Interviewer: The target is a probable nicotinate-nucleotide adenylyltransferase from Chloroflexota.

Target sequence: MKIGIFGGSFDPIHLGHIKIAKEAHHQYSLDKVVISPLNLTWEQKSNPKAKPTQRIKMCKLAIEGCNFLEVSSADIERGGVSRSIDTVNDIIAESQEGSLVHLIVGEDSATQIREWKDSGELLSKVKVLVAPRNFTGGKDLNKDFSWIDVDKMDVSSSTIRENIKMEKDWGRFVPPKVFDYIIKNKVYG

Starting minibinder: MDLSFASDKERFELEETIRGLLEIAKKYGFDVEEFLRVTERAAKETKNLEKVQNAIYRWLSKKLKQ

In silico complex, binder last:
């Protein structure tokens, strides 16, 4: 089985995230992609603004109707600071023996992943798929990593959160059911 | 509604978005004819898919907050 793991805060999940997951699925013939919202980061000022249960719910709403996307709550249930190696180990433990695991990361993470304390073990267990910041790519990557060819939406979760607070347009950047949830539950304001 | 300003891909993406937002309007019993009028007016006035989407989202946001 070929499995993609897409970790992040998803604060909120947006159409850029969904596009990356779908393109990874298509381009690398993945059987499924697991969206894995993190609990806490090492840098507390970078911690998610929405509650963990809200981020899980938004992710589940965002993937409704797409049978190859799943949401895992494992990082949130484990608690503490989330690490990719722990997420990968959880998925391997739940998976059929001989499954091939692919870690979907952003370009910034891809340039830093070899500096992580657990990088040796992590990289021995996964193939790395890189979502570019800009479509142009062209930057040298480690030849063991692969690019996801995706048209980037020029928006981030932090921009969405800021626009909600400033009463600027933001709805078109998220799936409709996530838009509904954010307003009804006043997630970011 | 006249969407001749948009490519086939853009029209498909807009139609998917409109369908999803229409389901939200129906879920809460909002006036579907008003939804469609807002959409059509924005398309005619702006001829720009992002501005049409933003107009629908602004209308829907106002309804949802009431």
């Amino acid at each position: 089985m070929k499995i993609g793991i897409f970790g992040g805060s998803f604060d909120p999940i947006h159409l850029g995230h969904i596009k990356i997951a779908k393109e990874a699925h298509h381009q690398y013939s993945l059987d499924k992609v697991v969206i894995s919202p993190l609990n806490l980061t090492w840098e507390q000022k970078s911690n998610p603004k929405a509650k963990p249960t809200q981020r899980i719910k938004m992710c589940k709403l965002a993937i409704e109707g797409c049978n190859f996307l799943e949401v895992s709550s494992a990082d949130i249930e484990r608690g503490g600071v989330s690490r990719s190696i722990d997420t990968v180990n959880d998925i391997i433990a739940e998976s059929q023996e001989g499954s091939l695991v692919h870690l979907i990361v952003g370009e910034d993470s891809a340039t830093q992943i070899r500096e992580w304390k657990d990088s040796g073990e992590l990289l021995s267990k996964v193939k790395v798929l890189v979502a570019p910041r800009n479509f142009t790519g062209g930057k040298d990557l480690n030849k063991d990593f692969s690019w996801i060819d995706v048209d980037k939406m020029d928006v981030s979760s932090s921009t969405i959160r800021e626009n909600i607070k400033m009463e600027k347009d933001w709805g078109r950047f998220v799936p409709p059911k996530v838009f509904d949830y954010i307003i009804k539950n006043k997630v970011y304001g | 509604m006249d969407l001749s300003f948009a490519s086939d891909k853009e029209r498909f993406e807009l139609e998917e978005t409109i369908r999803g937002l229409l389901e939200i309007a129906k879920k809460y019993g909002f006036d579907v004819e008003e939804f469609l009028r807002v959409t059509e007016r924005a398309a005619k006035e702006t001829k720009n898919l992002e501005k049409v989407q933003n107009a629908i989202y602004r209308w829907l946001s106002k309804k949802l907050k009431q």

Designer: Every structure here is computed, and every gain, loss or tie is a prediction rather than a measurement.

Interviewer: The first trial is Q53F, in the binder's third helix. What happens?

Designer: It is expected to hurt. Gln53 rests against the target's Arg172, and phenylalanine does too, so the contacts don't explain the decline. Possibly a flexible, polar side chain suits this charged neighbor better than a rigid ring. The starting design remains the parent sequence.

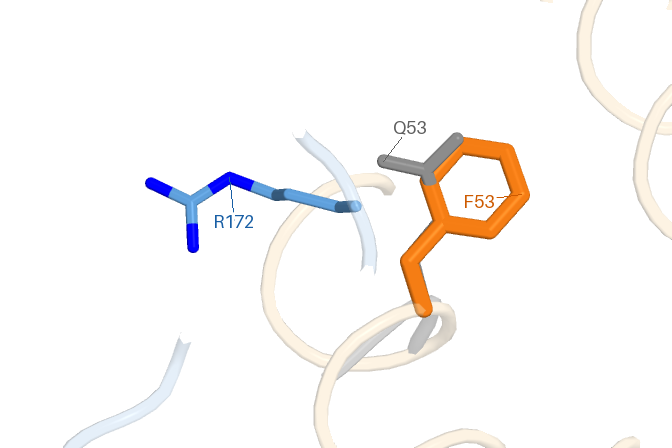
Q53F beside the target's Arg172, with the old side chain in gray, the new one in orange and target residues in blue. Only one of the repeated predictions is pictured each time, with dashes for its possible hydrogen bonds; the text goes by what most predictions agree on, which may be fewer bonds.

Interviewer: What about E50D and N54D together, on the same helix?

Designer: The modelled interface is essentially unchanged. Asp50 keeps the salt bridge that Glu50 makes with the target's Arg172. Asp54 turns Asn54's hydrogen bond to that arginine into a salt bridge, but also puts a negative charge close to the target's Asp169. Attraction and repulsion may cancel. Neither substitution is kept.

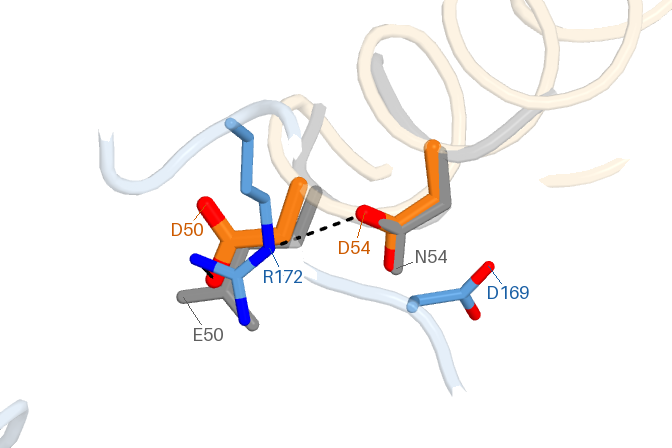
E50D and N54D with the target's Asp169 and Arg172.

Interviewer: How do I24L and Y28Q fare in the first helix?

Designer: That variant is predicted to bind worse. Ile24 lies against the target's Pro176 and Asp180, whereas leucine reaches only Asp180. Tyr28 hydrogen-bonds to Asp180 and leans on both it and the target's Lys184, while glutamine offers just a hydrogen bond to Lys184. The binder's Lys27 also loses its salt bridge to Asp180. The hold around that aspartate seems to loosen, though I can't separate the two substitutions.

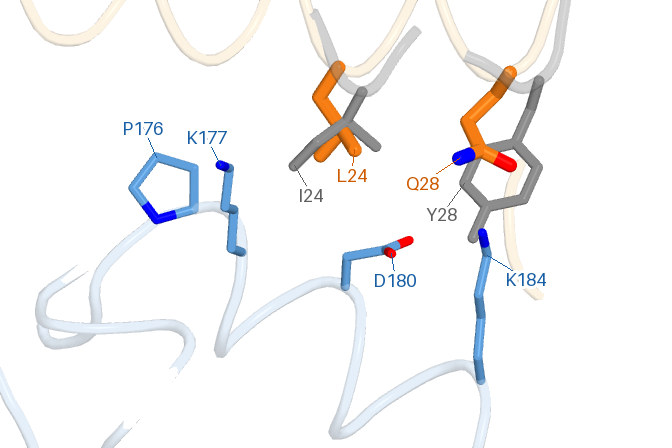
I24L and Y28Q with the target's Pro176, Lys177, Asp180 and Lys184.

Interviewer: And Y57D, in the third helix?

Designer: The modelled interface deteriorates. Tyr57 lies across the target's Gly171, Arg172 and Phe179 and hydrogen-bonds to the glycine's backbone. Aspartate still touches Gly171 and Phe179 and finds a hydrogen bond to the backbone of Arg172, but no longer nestles against that residue. A small, charged group is probably a poor replacement for a broad ring on this partly nonpolar surface.

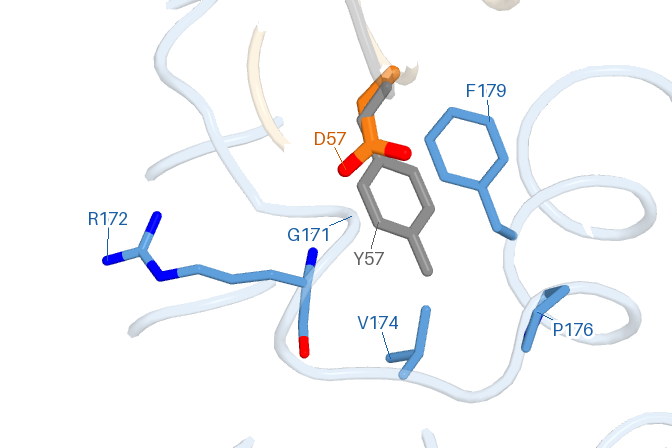
Y57D with the target's Gly171, Arg172, Val174, Pro176 and Phe179.

Interviewer: What does R58Y do, one position along?

Designer: It is expected to hurt. Arg58 forms a salt bridge with the target's Asp169, and tyrosine makes no lasting contact with the target. The binder's Leu64 gains a backbone hydrogen bond to the target's Lys184, but that apparently doesn't make up for the lost charge pair.

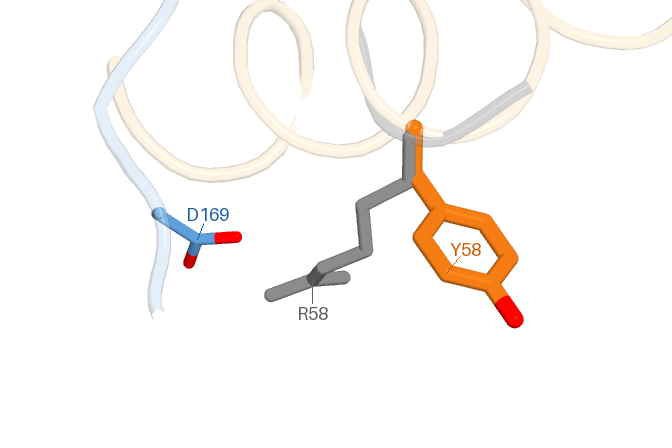
R58Y with the target's Asp169.

Interviewer: How about S61E, further down that helix?

Designer: No real change is predicted. Ser61 only grazes the target's Phe179 and Ile183. The longer glutamate settles against Ile183 but finds no charged partner, so the added contact seems to be worth little. Serine stays.

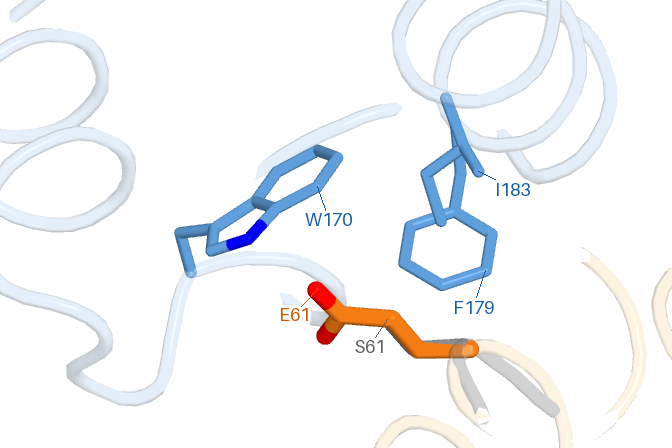
S61E with the target's Trp170, Phe179 and Ile183.

Interviewer: What comes of pairing Y28W with K65Y?

Designer: The pair is predicted to bind worse. Trp28 keeps the hydrogen bond to the target's Asp180 and the contact with Lys184, but loses tyrosine's close fit against Asp180. Near the binder's C-terminus, Tyr65 touches the target's Ile183 just as lysine does. Both variants that replace Tyr28 lose that fit and fare worse, which is suggestive, but each carries a second substitution.

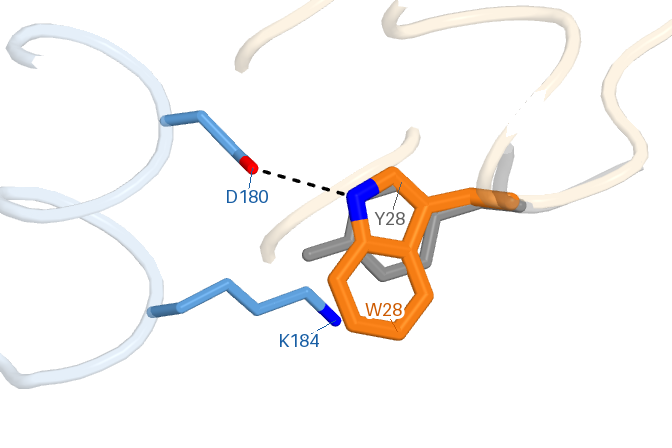
Y28W with the target's Asp180 and Lys184.

Interviewer: What is the outcome of I24N on its own?

Designer: The modelled interface deteriorates sharply. Isoleucine sits against the target's Pro176 and Asp180, but with asparagine the binder can't be placed reliably, so there are no new contacts to describe. My inference is that the proline ring needs a nonpolar partner, and a polar amide serves it badly.

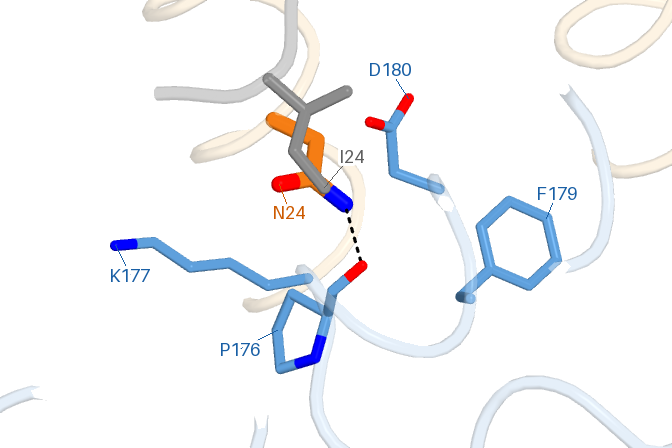
I24N with the target's Pro176, Lys177, Phe179 and Asp180.

Interviewer: And S7D with V32E?

Designer: They are expected to be neutral. The binder's position 7 is in a loop and position 32 is in the second helix, and neither engages the target before or after. The added negative charges appear to be tolerated, but they aren't carried forward.

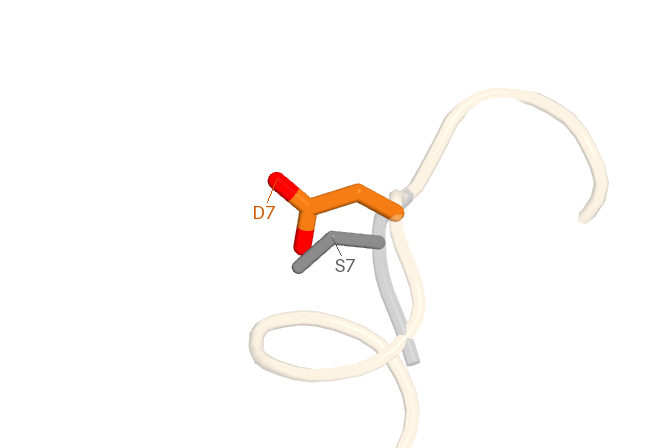
S7D, with no target residue near enough to be drawn.

Interviewer: What happens with L60A, in the third helix?

Designer: It is predicted to bind better. Alanine touches the target's Phe179, as leucine does. Meanwhile the binder's Leu21 loses contact with the target's Pro176, and Tyr57 loses its hydrogen bond to the backbone of Gly171, so the contacts don't account for the gain. Perhaps the smaller side chain lets the helices settle more comfortably around Phe179. This variant becomes the parent sequence.

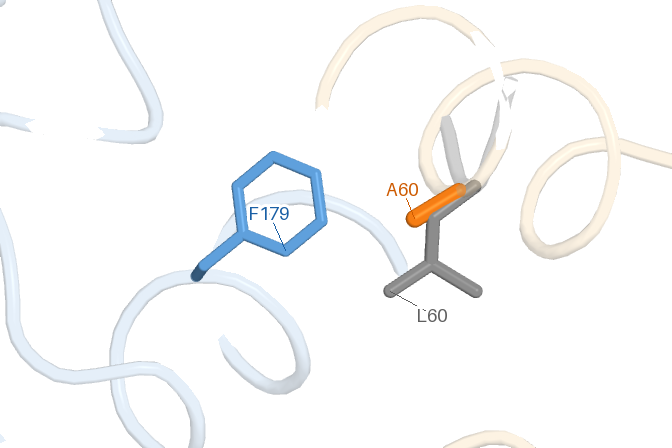
L60A with the target's Phe179.

Interviewer: With Ala60 in place, what do A6L and T17S do?

Designer: The modelled interface improves. Neither position 6, in a binder loop, nor position 17, in the first helix, holds a contact with the target in either form. However, the binder's Leu21 now rests against the target's Phe179. That suggests an indirect effect on how the first helix sits, though I can't assign it to either substitution. Both join L60A in the parent sequence.

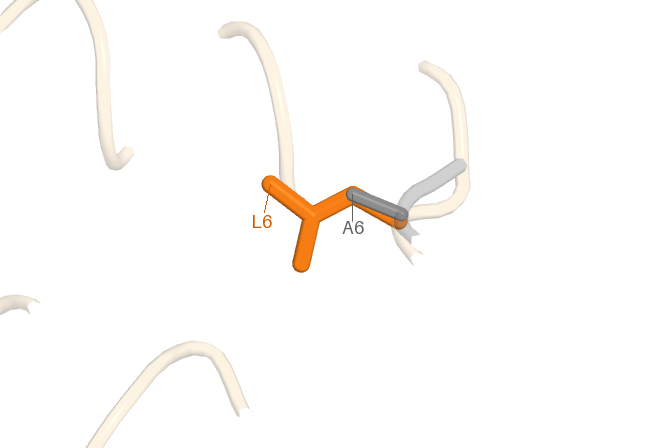
A6L, with no target residue within drawing range.

Interviewer: How does I56M compare with that parent sequence?

Designer: It is predicted to bind about as well. Although position 56 is next to the binder's Tyr57, neither isoleucine nor methionine engages the target. One nonpolar side chain seems able to stand in for the other, and isoleucine is retained.

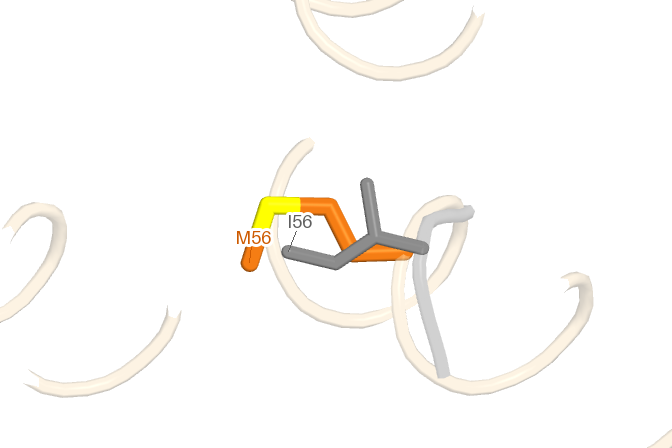
I56M, with no target residue close enough to show.

Interviewer: What about E50Y together with Y57W?

Designer: That combination is expected to hurt. Tyr50 stays against the target's Arg172 but can't form glutamate's salt bridge. Trp57 keeps the contacts with the target's Gly171, Arg172 and Phe179 and adds Pro176, while the binder's Leu21 loses its contact with Phe179. The larger ring may crowd Leu21 out, but this trial alone can't tell that apart from the change at position 50.

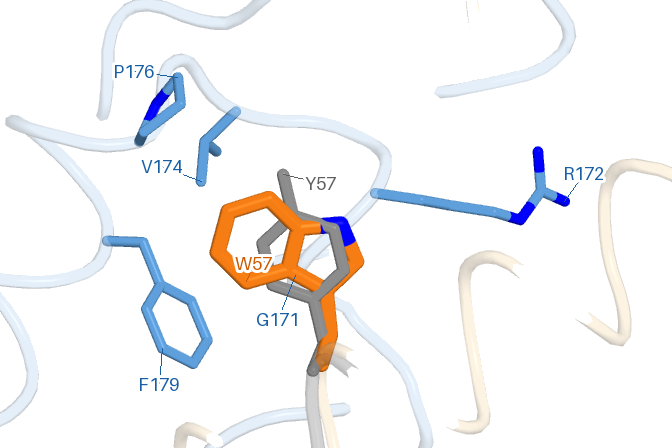
Y57W with the target's Gly171, Arg172, Val174, Pro176 and Phe179.

Interviewer: And L21K, in the first helix?

Designer: It is predicted to bind far worse. Leu21 lies against the target's Phe179, and with lysine no dependable arrangement of the complex emerges. The likely reason is that a charged group would have to shed its water to enter a nonpolar patch, with little in return.

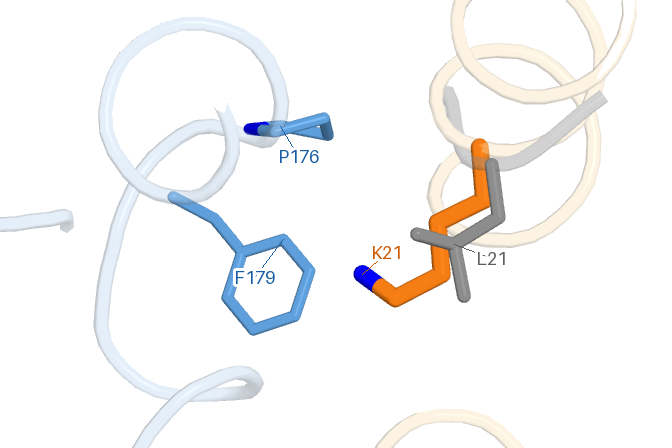
L21K, overlaid on the parent sequence's pose, with the target's Pro176 and Phe179.

Interviewer: What is the result of E23P with I24M?

Designer: The modelled interface deteriorates severely. Glu23 only brushes the target's Lys177, and proline has no persistent contact. Met24 keeps isoleucine's contacts with the target's Pro176 and Asp180 and even adds Phe179, so the contacts don't explain so large a decline. Proline lacks the backbone hydrogen that a helix relies on and may distort the first helix, but methionine could also contribute.

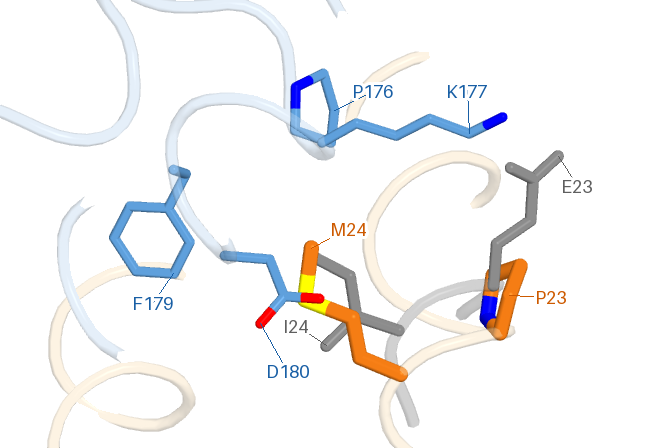
E23P and I24M with the target's Pro176, Lys177, Phe179 and Asp180.

Interviewer: How does I56M fare when combined with N48S?

Designer: The pair is expected to make little difference. The binder's position 48, in a loop, stays out of contact with the target as asparagine or serine, and position 56 again makes none. Since I56M alone is neutral, N48S probably is too. The parent sequence stands.

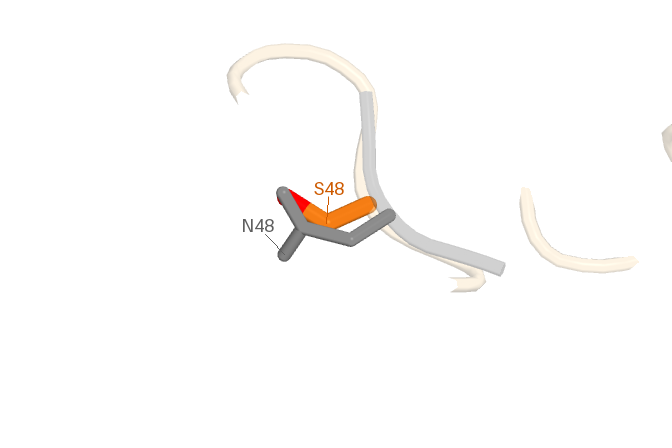
N48S, with no target residue near enough to appear.

Interviewer: And E50I by itself?

Designer: The modelled interface holds about level. Isoleucine still lies against the target's Arg172, but the salt bridge disappears, as does the hydrogen bond from the binder's Asn54 to that arginine. Those polar links therefore seem dispensable, perhaps because water competes for them. This casts more suspicion on Y57W in its pairing with E50Y, though tyrosine at position 50 could have costs of its own. Glu50 stays.

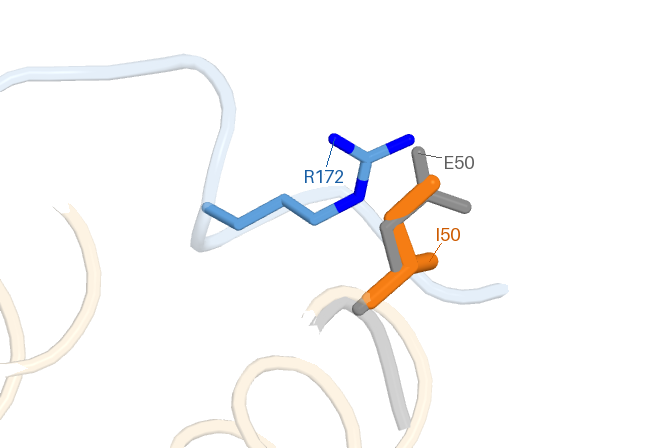
E50I with the target's Arg172.

Interviewer: Which design comes out best overall?

Designer: The one carrying A6L, T17S and L60A. It is predicted to bind far better than the starting design, and its interface is modelled with confidence. That model also shows a salt bridge from the binder's Lys9 to the target's Asp151, and a hydrogen bond from the binder's Asn54 to the target's Asp169.

Final sequence: MDLSFLSDKERFELEESIRGLLEIAKKYGFDVEEFLRVTERAAKETKNLEKVQNAIYRWASKKLKQ

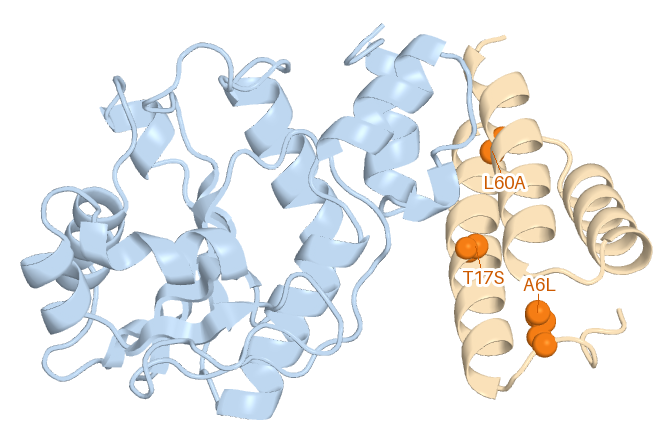
The whole final complex, with the target in pale blue, the binder in pale orange and the side chains that differ from the start as orange spheres.

Interviewer: So what does this target want from a binder?

Designer: The predictions favor a nonpolar center, presented by the binder's first and third helices to the target's Pro176 and Phe179. That means leucine at position 21, isoleucine at 24, tyrosine spread over the target's Gly171 and Arg172 at 57, and the small alanine at 60. The binder's Leu64 and Lys65 extend the contact to the target's Ile183, though Leu64 is never varied.

Around that center, they favor partners for the target's aspartates: Arg58 for Asp169 and, on less direct evidence, Lys27 and Tyr28 for Asp180. Beside the target's Arg172, glutamine is preferred to phenylalanine at binder position 53, while position 50 doesn't appear to need its charge. Positions without direct contact can also matter, as the pair at 6 and 17 suggests.

The changes to avoid are lysine at 21, asparagine at 24, aspartate at 57, loss of the positive charge at 58 and probably proline within the first helix. Extra bulk deserves caution too, since none of the variants that introduce a new aromatic side chain is predicted to bind better.